Biochemist: The target is peptide deformylase: MAKLPILEFPDERLRTKAAPVDSVDDAVRQLVDDMFETMYAARGIGLAATQVDVHRRVIVMDISDDQSQPLVLINPEYTPLGEERQPMQEGCLSVPEYYAEVPRALRVRLKALDRDGQPYELEADGLLAHCIQHEHDHLEGVLFVDYLSALKRERVMKKMQKRHKLLQEA

The starting minibinder is: PLSREELKELARELYREAQLVPEDQRPKAYEIVRQVLELAKGQRLVTPEEVQKAFLKLMAENGIYFKF

Structure prediction before any mutation:
């Protein structure tokens, strides 16, 4: 397993639409393992392959507090269940040191392939549903900052520019 | 109303979620868990769904975020 570099906004590679996985083979499983290591090291609860510059429809998630509930989403599709939305303060590994409220569907039905290429479904609500929707956006080249006003998005851009400048000088 | 066993399971779940926030925000997140559980014990929140929604709403109102 290896830690992969995480792309940071406003890197244009974050805007790439991910291609479907044709076959879940050992290369895809290695990507999944590397993505989990990357996510856990960064203390995130989700990670999409787009964020590590791999443009395949692969997501990893774990909303447990002890790394005991890893979830793999390959070629994920979800459908909102009902019209109710819940707001949450979102942070993102690709937009460090910024967070904002984003309302999303309270409940979704997910269809995906697991690590072995087997299809599965689940219904999710709350934090899990919010995480699924956030990570799925990454596969479409969408970031949570896209839901903010132009003024707020400009503030995020300036904050990220300052961060990247400081990291270069360190 | 929620049974004793349902309250215990909800408590475990809410504390697990509170552990996921950045370390400096965890004390406030734990405070919110306790507040929501007291509302459930007092039957101000009577379903697991109501408890979860109240928790996440209070987390959002206090600017406590998750690293999605």
């Amino acid at each position: 397993m290896a830690k992969l570099p995480i792309l940071e906004f406003p890197d244009e590679r974050l805007r790439t639409k991910a291609a479907p996985v044709d076959s879940v083979d050992d290369a895809v499983r290695q990507l999944v393992d590397d993505m989990f290591e990357t996510m856990y090291a960064a203390r995130g609860i989700g990670l999409a392959a787009t964020q590590v510059d791999v443009h395949r429809r692969v997501i990893v998630m774990d909303i447990s507090d002890d790394q005991s509930q890893p979830l793999v989403l390959i070629n994920p599709e979800y459908t909102p269940l009902g019209e109710e939305r819940q707001p949450m303060q979102e942070g993102c590994l690709s937009v460090p040191e910024y967070y904002a409220e984003v309302p999303r569907a309270l409940r979704v039905r997910l269809k995906a392939l697991d690590r072995d290429g087997q299809p599965y479904e689940l219904e999710a609500d709350g934090l899990l549903a919010h995480c699924i929707q956030h990570e799925h956006d990454h596969l479409e080249g969408v970031l949570f900052v896209d839901y903010l006003s132009a003024l707020k998005r400009e503030r995020v851009m300036k904050k990220m520019q300052k961060r990247h400048k400081l990291l270069q000088e360190a | 109303p929620l049974s004793r066993e349902e309250l215990k399971e909800l408590a475990r779940e809410l504390y697990r979620e509170a552990q996921l926030v950045p370390e400096d925000q965890r004390p406030k997140a734990y405070e919110i868990v306790r507040q929501v559980l007291e509302l459930a014990k007092g039957q101000r929140l009577v379903t697991p769904e109501e408890v979860q929604k109240a928790f996440l709403k209070l987390m959002a109102e206090n600017g406590i975020y998750f690293k999605f």

Structural biologist: Every structure and binding change here is a computational prediction, not an observation.

Biochemist: What is your best estimate for the binder swap Tyr65Trp: stronger, weaker or unchanged binding?

Structural biologist: Much weaker, by this estimate. Tyr65, in the binder's terminal loop, rests against the target's Gln89 and Tyr99. With tryptophan, no reliable complex emerges, perhaps because the larger ring doesn't fit.

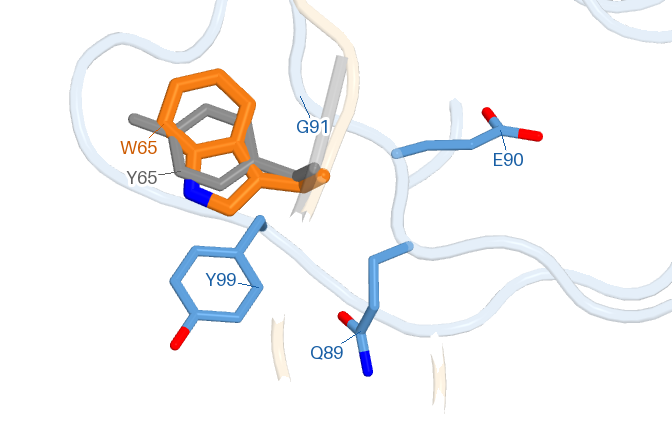
Tyr65Trp near target Gln89 and Tyr99, with the old side chain gray, the new one orange and target residues blue. These views use one predicted model apiece and draw its polar contacts as dashes; the text counts only contacts that most of the models share.

Biochemist: How would you describe the impact of Lys67Trp?

Structural biologist: Strongly negative, the prediction says. This loop lysine hydrogen-bonds to the backbone of target Ala42, lies against Arg43 and pairs backbones with Ile45. The variant's placement is uncertain, but a rigid ring probably can't reproduce lysine's flexible reach.

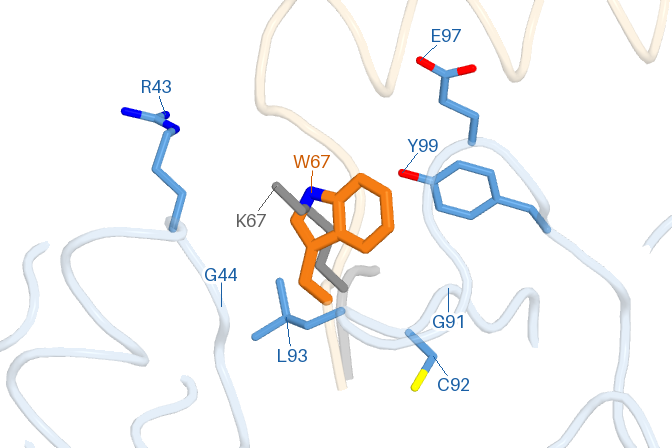
Lys67Trp near target Arg43, Gly44 and Leu93.

Biochemist: Does the binder attach better after Gly63Lys?

Structural biologist: Yes, far better in the model, so this becomes the running best. The loop glycine only grazes target Gln89 and Tyr99, whereas lysine lies against Gln89. That may help, though it hardly explains so large a gain.

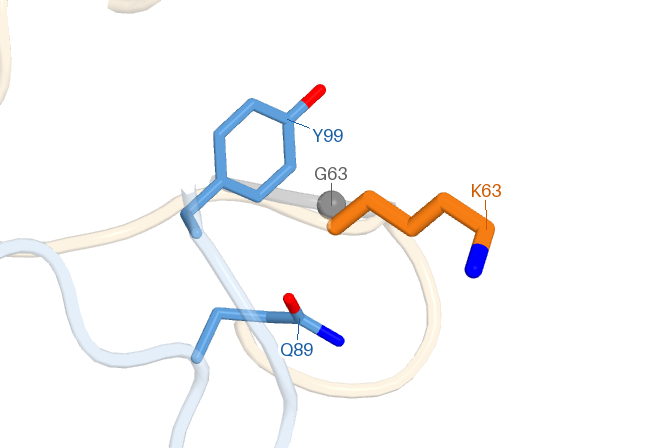
Gly63Lys near target Gln89 and Tyr99.

Biochemist: Should Leu20Phe be considered a gain-of-binding variant?

Structural biologist: No, it is predicted to lose heavily. Leu20, on the binder's first helix, nestles against target Ile45, Ile63 and Asp65. Phenylalanine leaves the binding mode unresolved, which suggests that shape matters here as well as hydrophobicity.

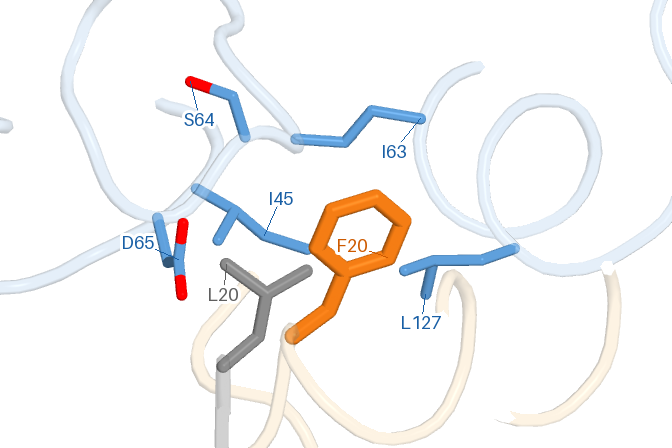
Leu20Phe near target Ile45, Ile63 and Asp65.

Biochemist: Does binding rise after Lys57Ile?

Structural biologist: No, computed binding falls sharply. Both side chains, on the binder's third helix, merely brush target Gln86, although binder Lys63 loses its contact with target Gln89. The contacts leave the size of the drop unexplained.

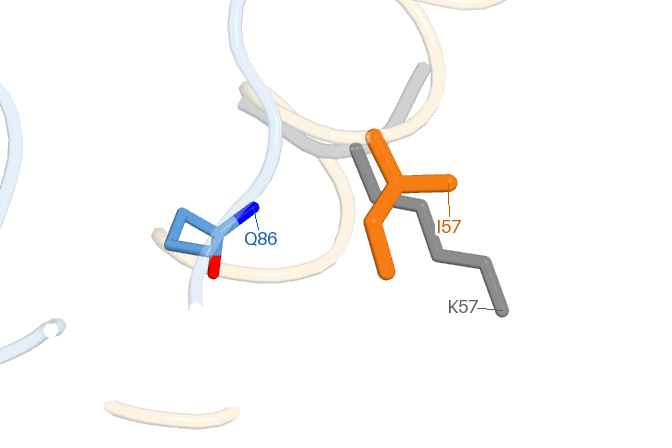
Lys57Ile near target Gln86.

Biochemist: Does Leu56Gln reduce affinity?

Structural biologist: Yes, predicted affinity drops steeply. Leu56, on the third helix, sits against target Gln86, Met88 and Gly126. The glutamine variant can't be placed with confidence; a polar amide is presumably a poor partner for the methionine.

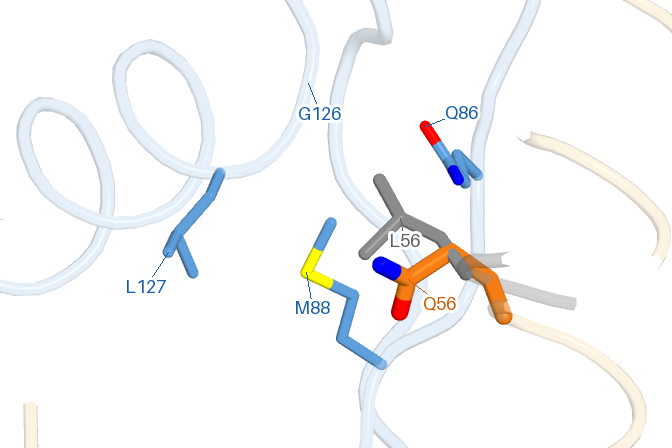
Leu56Gln near target Gln86, Met88 and Gly126.

Biochemist: Would you estimate that Phe68Met strengthens, weakens or preserves binding?

Structural biologist: Weakens it, by this estimate. The binder's terminal Phe68 fills a pocket of target Ile45, Glu90, Leu127, His130, Cys131 and His134, and its backbone hydrogen-bonds to Gly91. Methionine keeps most of this, trading Leu127 for Met88. Binder Phe66 also meets Met88, while binder Lys63 leaves Gln89. A flexible chain probably fills the pocket less well than a flat ring.

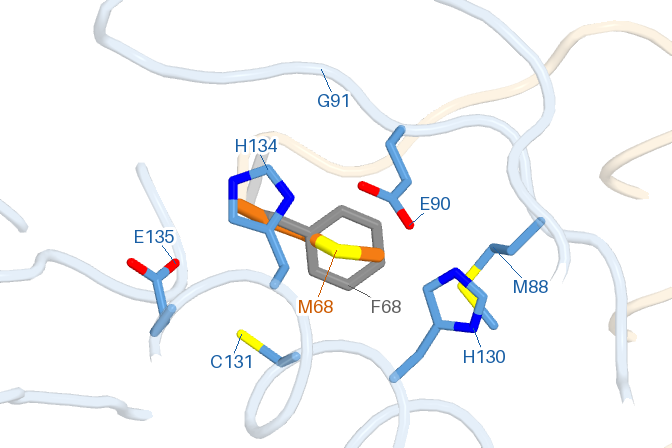
Phe68Met near target Met88, Glu90, His130 and His134.

Biochemist: What impact does Arg16Leu have?

Structural biologist: A very negative one, as modelled. From the first helix, Arg16 hydrogen-bonds to the backbone of target Ile63 and lies along Asp65. Leucine's side chain offers neither that bond nor a positive charge, which may be why no dependable arrangement appears.

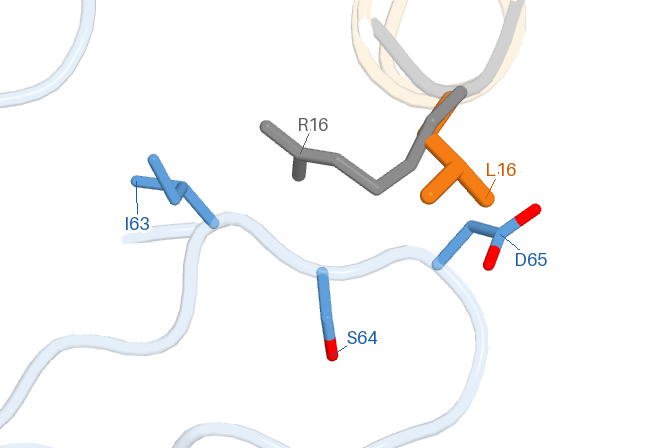
Arg16Leu near target Ile63, Ser64 and Asp65.

Biochemist: After Leu56Asn, does the binder attach better?

Structural biologist: No, it is expected to attach far less well. The model finds no convincing fit. Asparagine is close to leucine in size but polar, so it likely can't replace the nonpolar contact with target Met88 and Gly126.

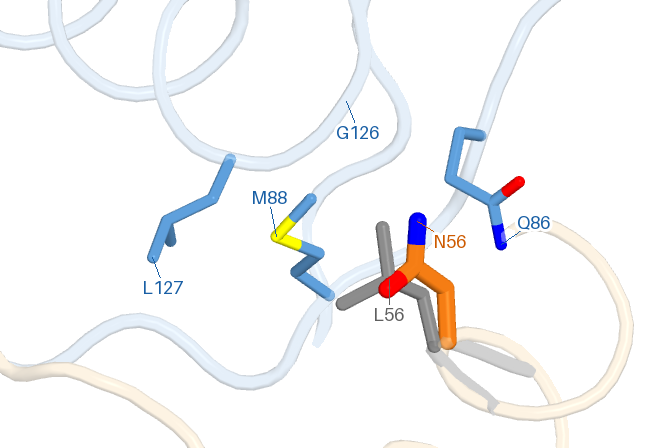
Leu56Asn laid onto the earlier design's pose, near target Gln86, Met88 and Gly126.

Biochemist: Does Leu56Gly count as a gain of binding?

Structural biologist: No, it is a large predicted loss. Glycine gives up target Met88 and Gly126 and just skims Gln86 and Pro87. Elsewhere, binder Lys53 loses its salt bridge to target Glu84, and binder Arg16 leaves Asp65. New contacts, including a hydrogen bond from binder Gln52 to target Gln86, don't compensate. Taken with the two amides, this suggests position 56 needs nonpolar bulk.

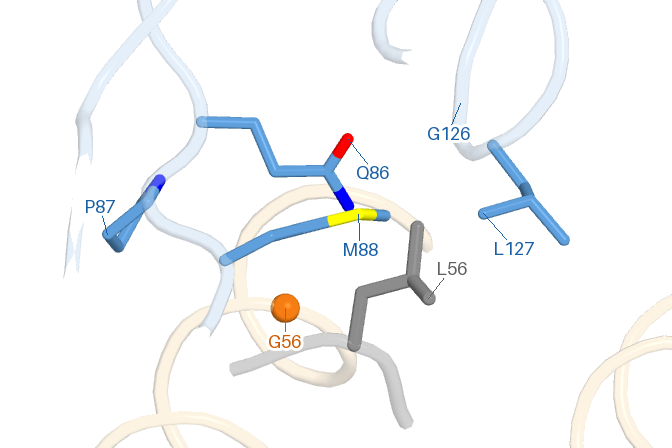
Leu56Gly near target Gln86, Pro87 and Met88.

Biochemist: Can you determine whether binding rises with Phe68Tyr?

Structural biologist: It falls a long way in the prediction. Tyrosine keeps the same pocket contacts, but the binder's loop shifts: Phe66 gains target Met88 and loses its backbone bond to Gln89, Lys63 leaves Gln89, and Lys67 leaves Arg43. My inference is that the pocket takes the added hydroxyl only at its neighbors' expense.

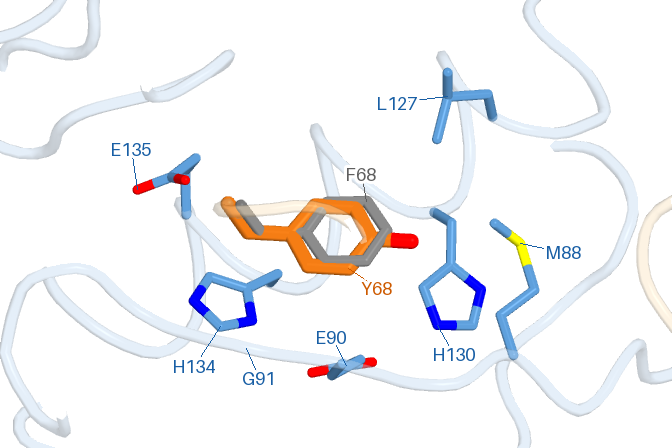
Phe68Tyr near target Glu90, His130, His134 and Glu135.

Biochemist: Is affinity reduced by Phe68Glu?

Structural biologist: Yes, computed affinity decreases greatly, and no trustworthy complex forms. Glutamate removes the ring from between target Ile45 and the histidines, and would probably bury a negative charge near Glu90 and Glu135.

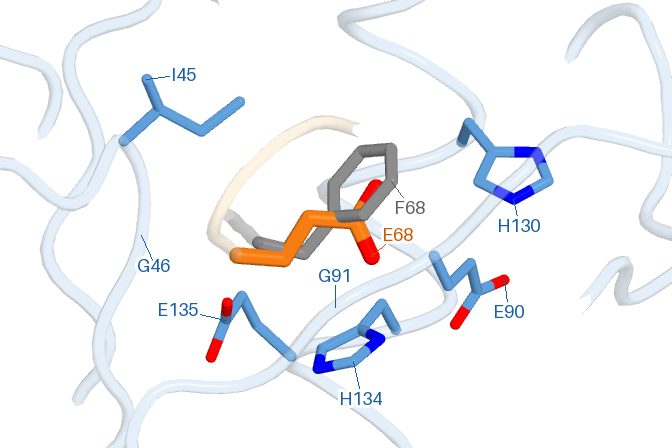
Phe68Glu near target Ile45, Glu90, His134 and Glu135.

Biochemist: What is your estimate for Gln19Arg: strengthened, weakened or preserved binding?

Structural biologist: Strengthened, by this estimate, and it joins Lys63 in the running best. Gln19, on the first helix, already leans on target Asp65. Arginine keeps that contact and adds a salt bridge, the likely source of the gain.

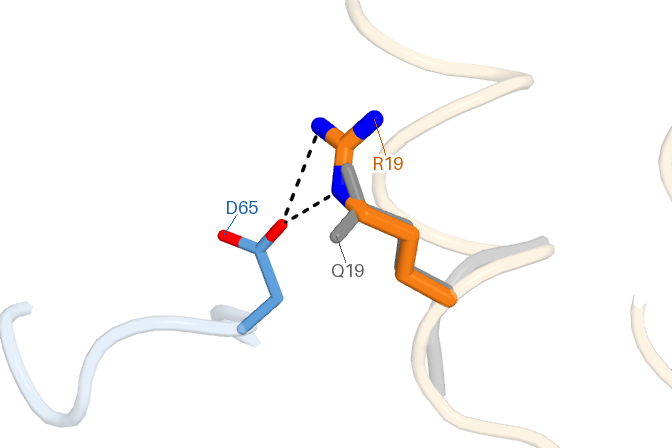
Gln19Arg near target Asp65.

Biochemist: How would you describe the effect of Ile64Arg?

Structural biologist: Severely negative, by the computation. This loop isoleucine hardly reaches target Gln89, yet with arginine the binder has no well-defined position. Interface contacts don't explain it; the isoleucine may support the loop's own shape.

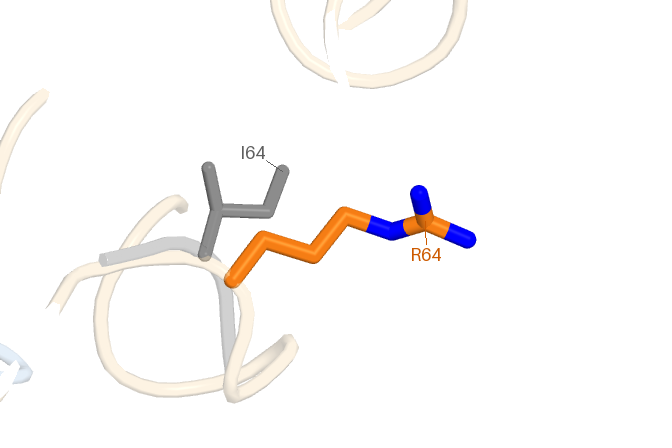
Ile64Arg laid onto the earlier design's pose, with no target residue close enough to be drawn.

Biochemist: Does Glu17Asp make the binder attach better?

Structural biologist: No, it attaches less well in the model. Glu17, on the first helix, lies against target Leu127, and aspartate scarcely gets there. Binder Arg16 also loses its hydrogen bond to target Ile63, and binder Glu49 comes near the like-charged target Glu84. Since the swap preserves charge, length is probably what matters.

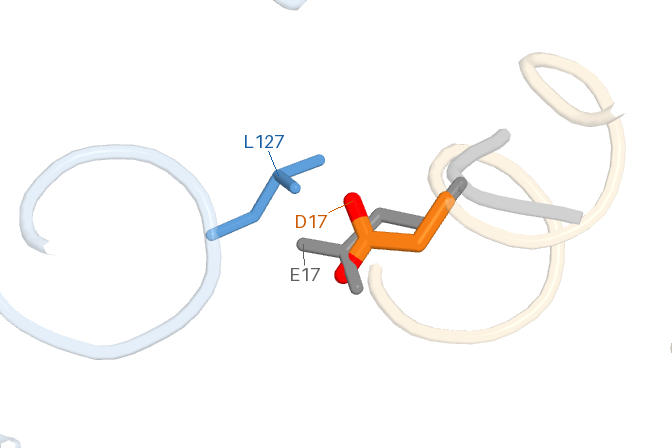
Glu17Asp near target Leu127.

Biochemist: Should we call Lys53Arg a gain-of-binding variant?

Structural biologist: No, predicted binding is about the same, so the running best keeps lysine. From the third helix, either residue forms a salt bridge with target Glu84. Arginine drops the contact with Leu106 at little apparent cost, suggesting that charge matters more.

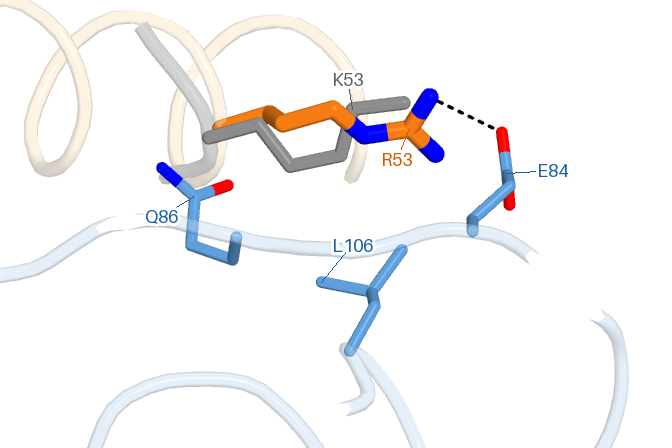
Lys53Arg near target Glu84, Gln86 and Leu106.

Biochemist: Does binding go up after Phe68Trp?

Structural biologist: No, modelled binding goes down drastically, with no credible placement. The double ring is probably too big for the space phenylalanine fills among target Ile45, Leu127, His130 and His134.

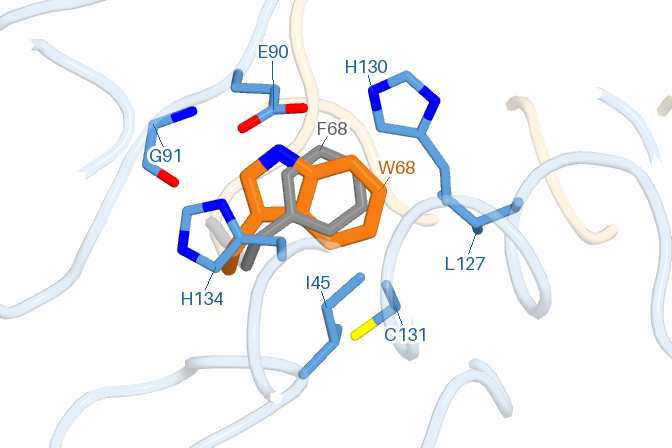
Phe68Trp near target Ile45, Leu127, His130 and His134.

Biochemist: Does Ala60Ser lower affinity for the target?

Structural biologist: No, predicted affinity increases, and the swap is kept. Ala60, on the third helix, touches target Met88. Serine holds that contact and adds a hydrogen bond to Glu101 and a backbone hydrogen bond with Gln89. Its hydroxyl seems small enough to reach a polar partner without crowding the methionine.

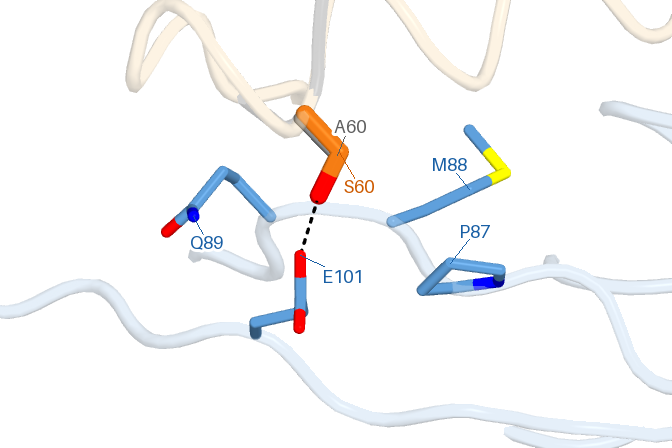
Ala60Ser near target Met88, Gln89 and Glu101.

Biochemist: Which design is best overall?

Structural biologist: The one carrying Gln19Arg/Ala60Ser/Gly63Lys. It is predicted to bind far better than the start, with a confidently modelled interface. Its sequence is: PLSREELKELARELYREARLVPEDQRPKAYEIVRQVLELAKGQRLVTPEEVQKAFLKLMSENKIYFKF

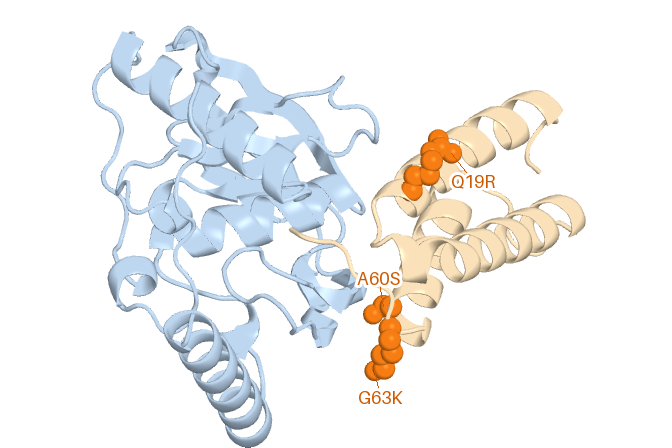
The whole final complex, with the target pale blue, the binder pale orange and the side chains that differ from the start as orange spheres.

Biochemist: So what does this target want from a binder?

Structural biologist: The predictions favor a terminal loop that pairs its backbone with target Ile45, Gln89 and Gly91 and sets Phe68 in the histidine-lined pocket. Phenylalanine beats every alternative tried there, with methionine the least damaging. In that loop they also favor Ile64, Tyr65 and Lys67, and lysine over glycine at 63, though its contact with target Gln89 doesn't persist in the final model.

On the binder's first helix, they favor arginines at 16 and 19 facing the target's Ile63 and Asp65, leucine at 20 against the target's isoleucines, and glutamate's reach at 17 toward Leu127. On the third helix, they favor a positive charge at 53 for target Glu84, nonpolar leucine at 56 against Met88, and a small hydrogen-bonding serine at 60 for Glu101.

They argue against bigger rings at binder positions 20, 65 and 68, tryptophan at 67, polar groups at 56 or 68, and glycine at 56. They also warn against assuming that residues with little target contact, such as the binder's Lys57 and Ile64, are free to change.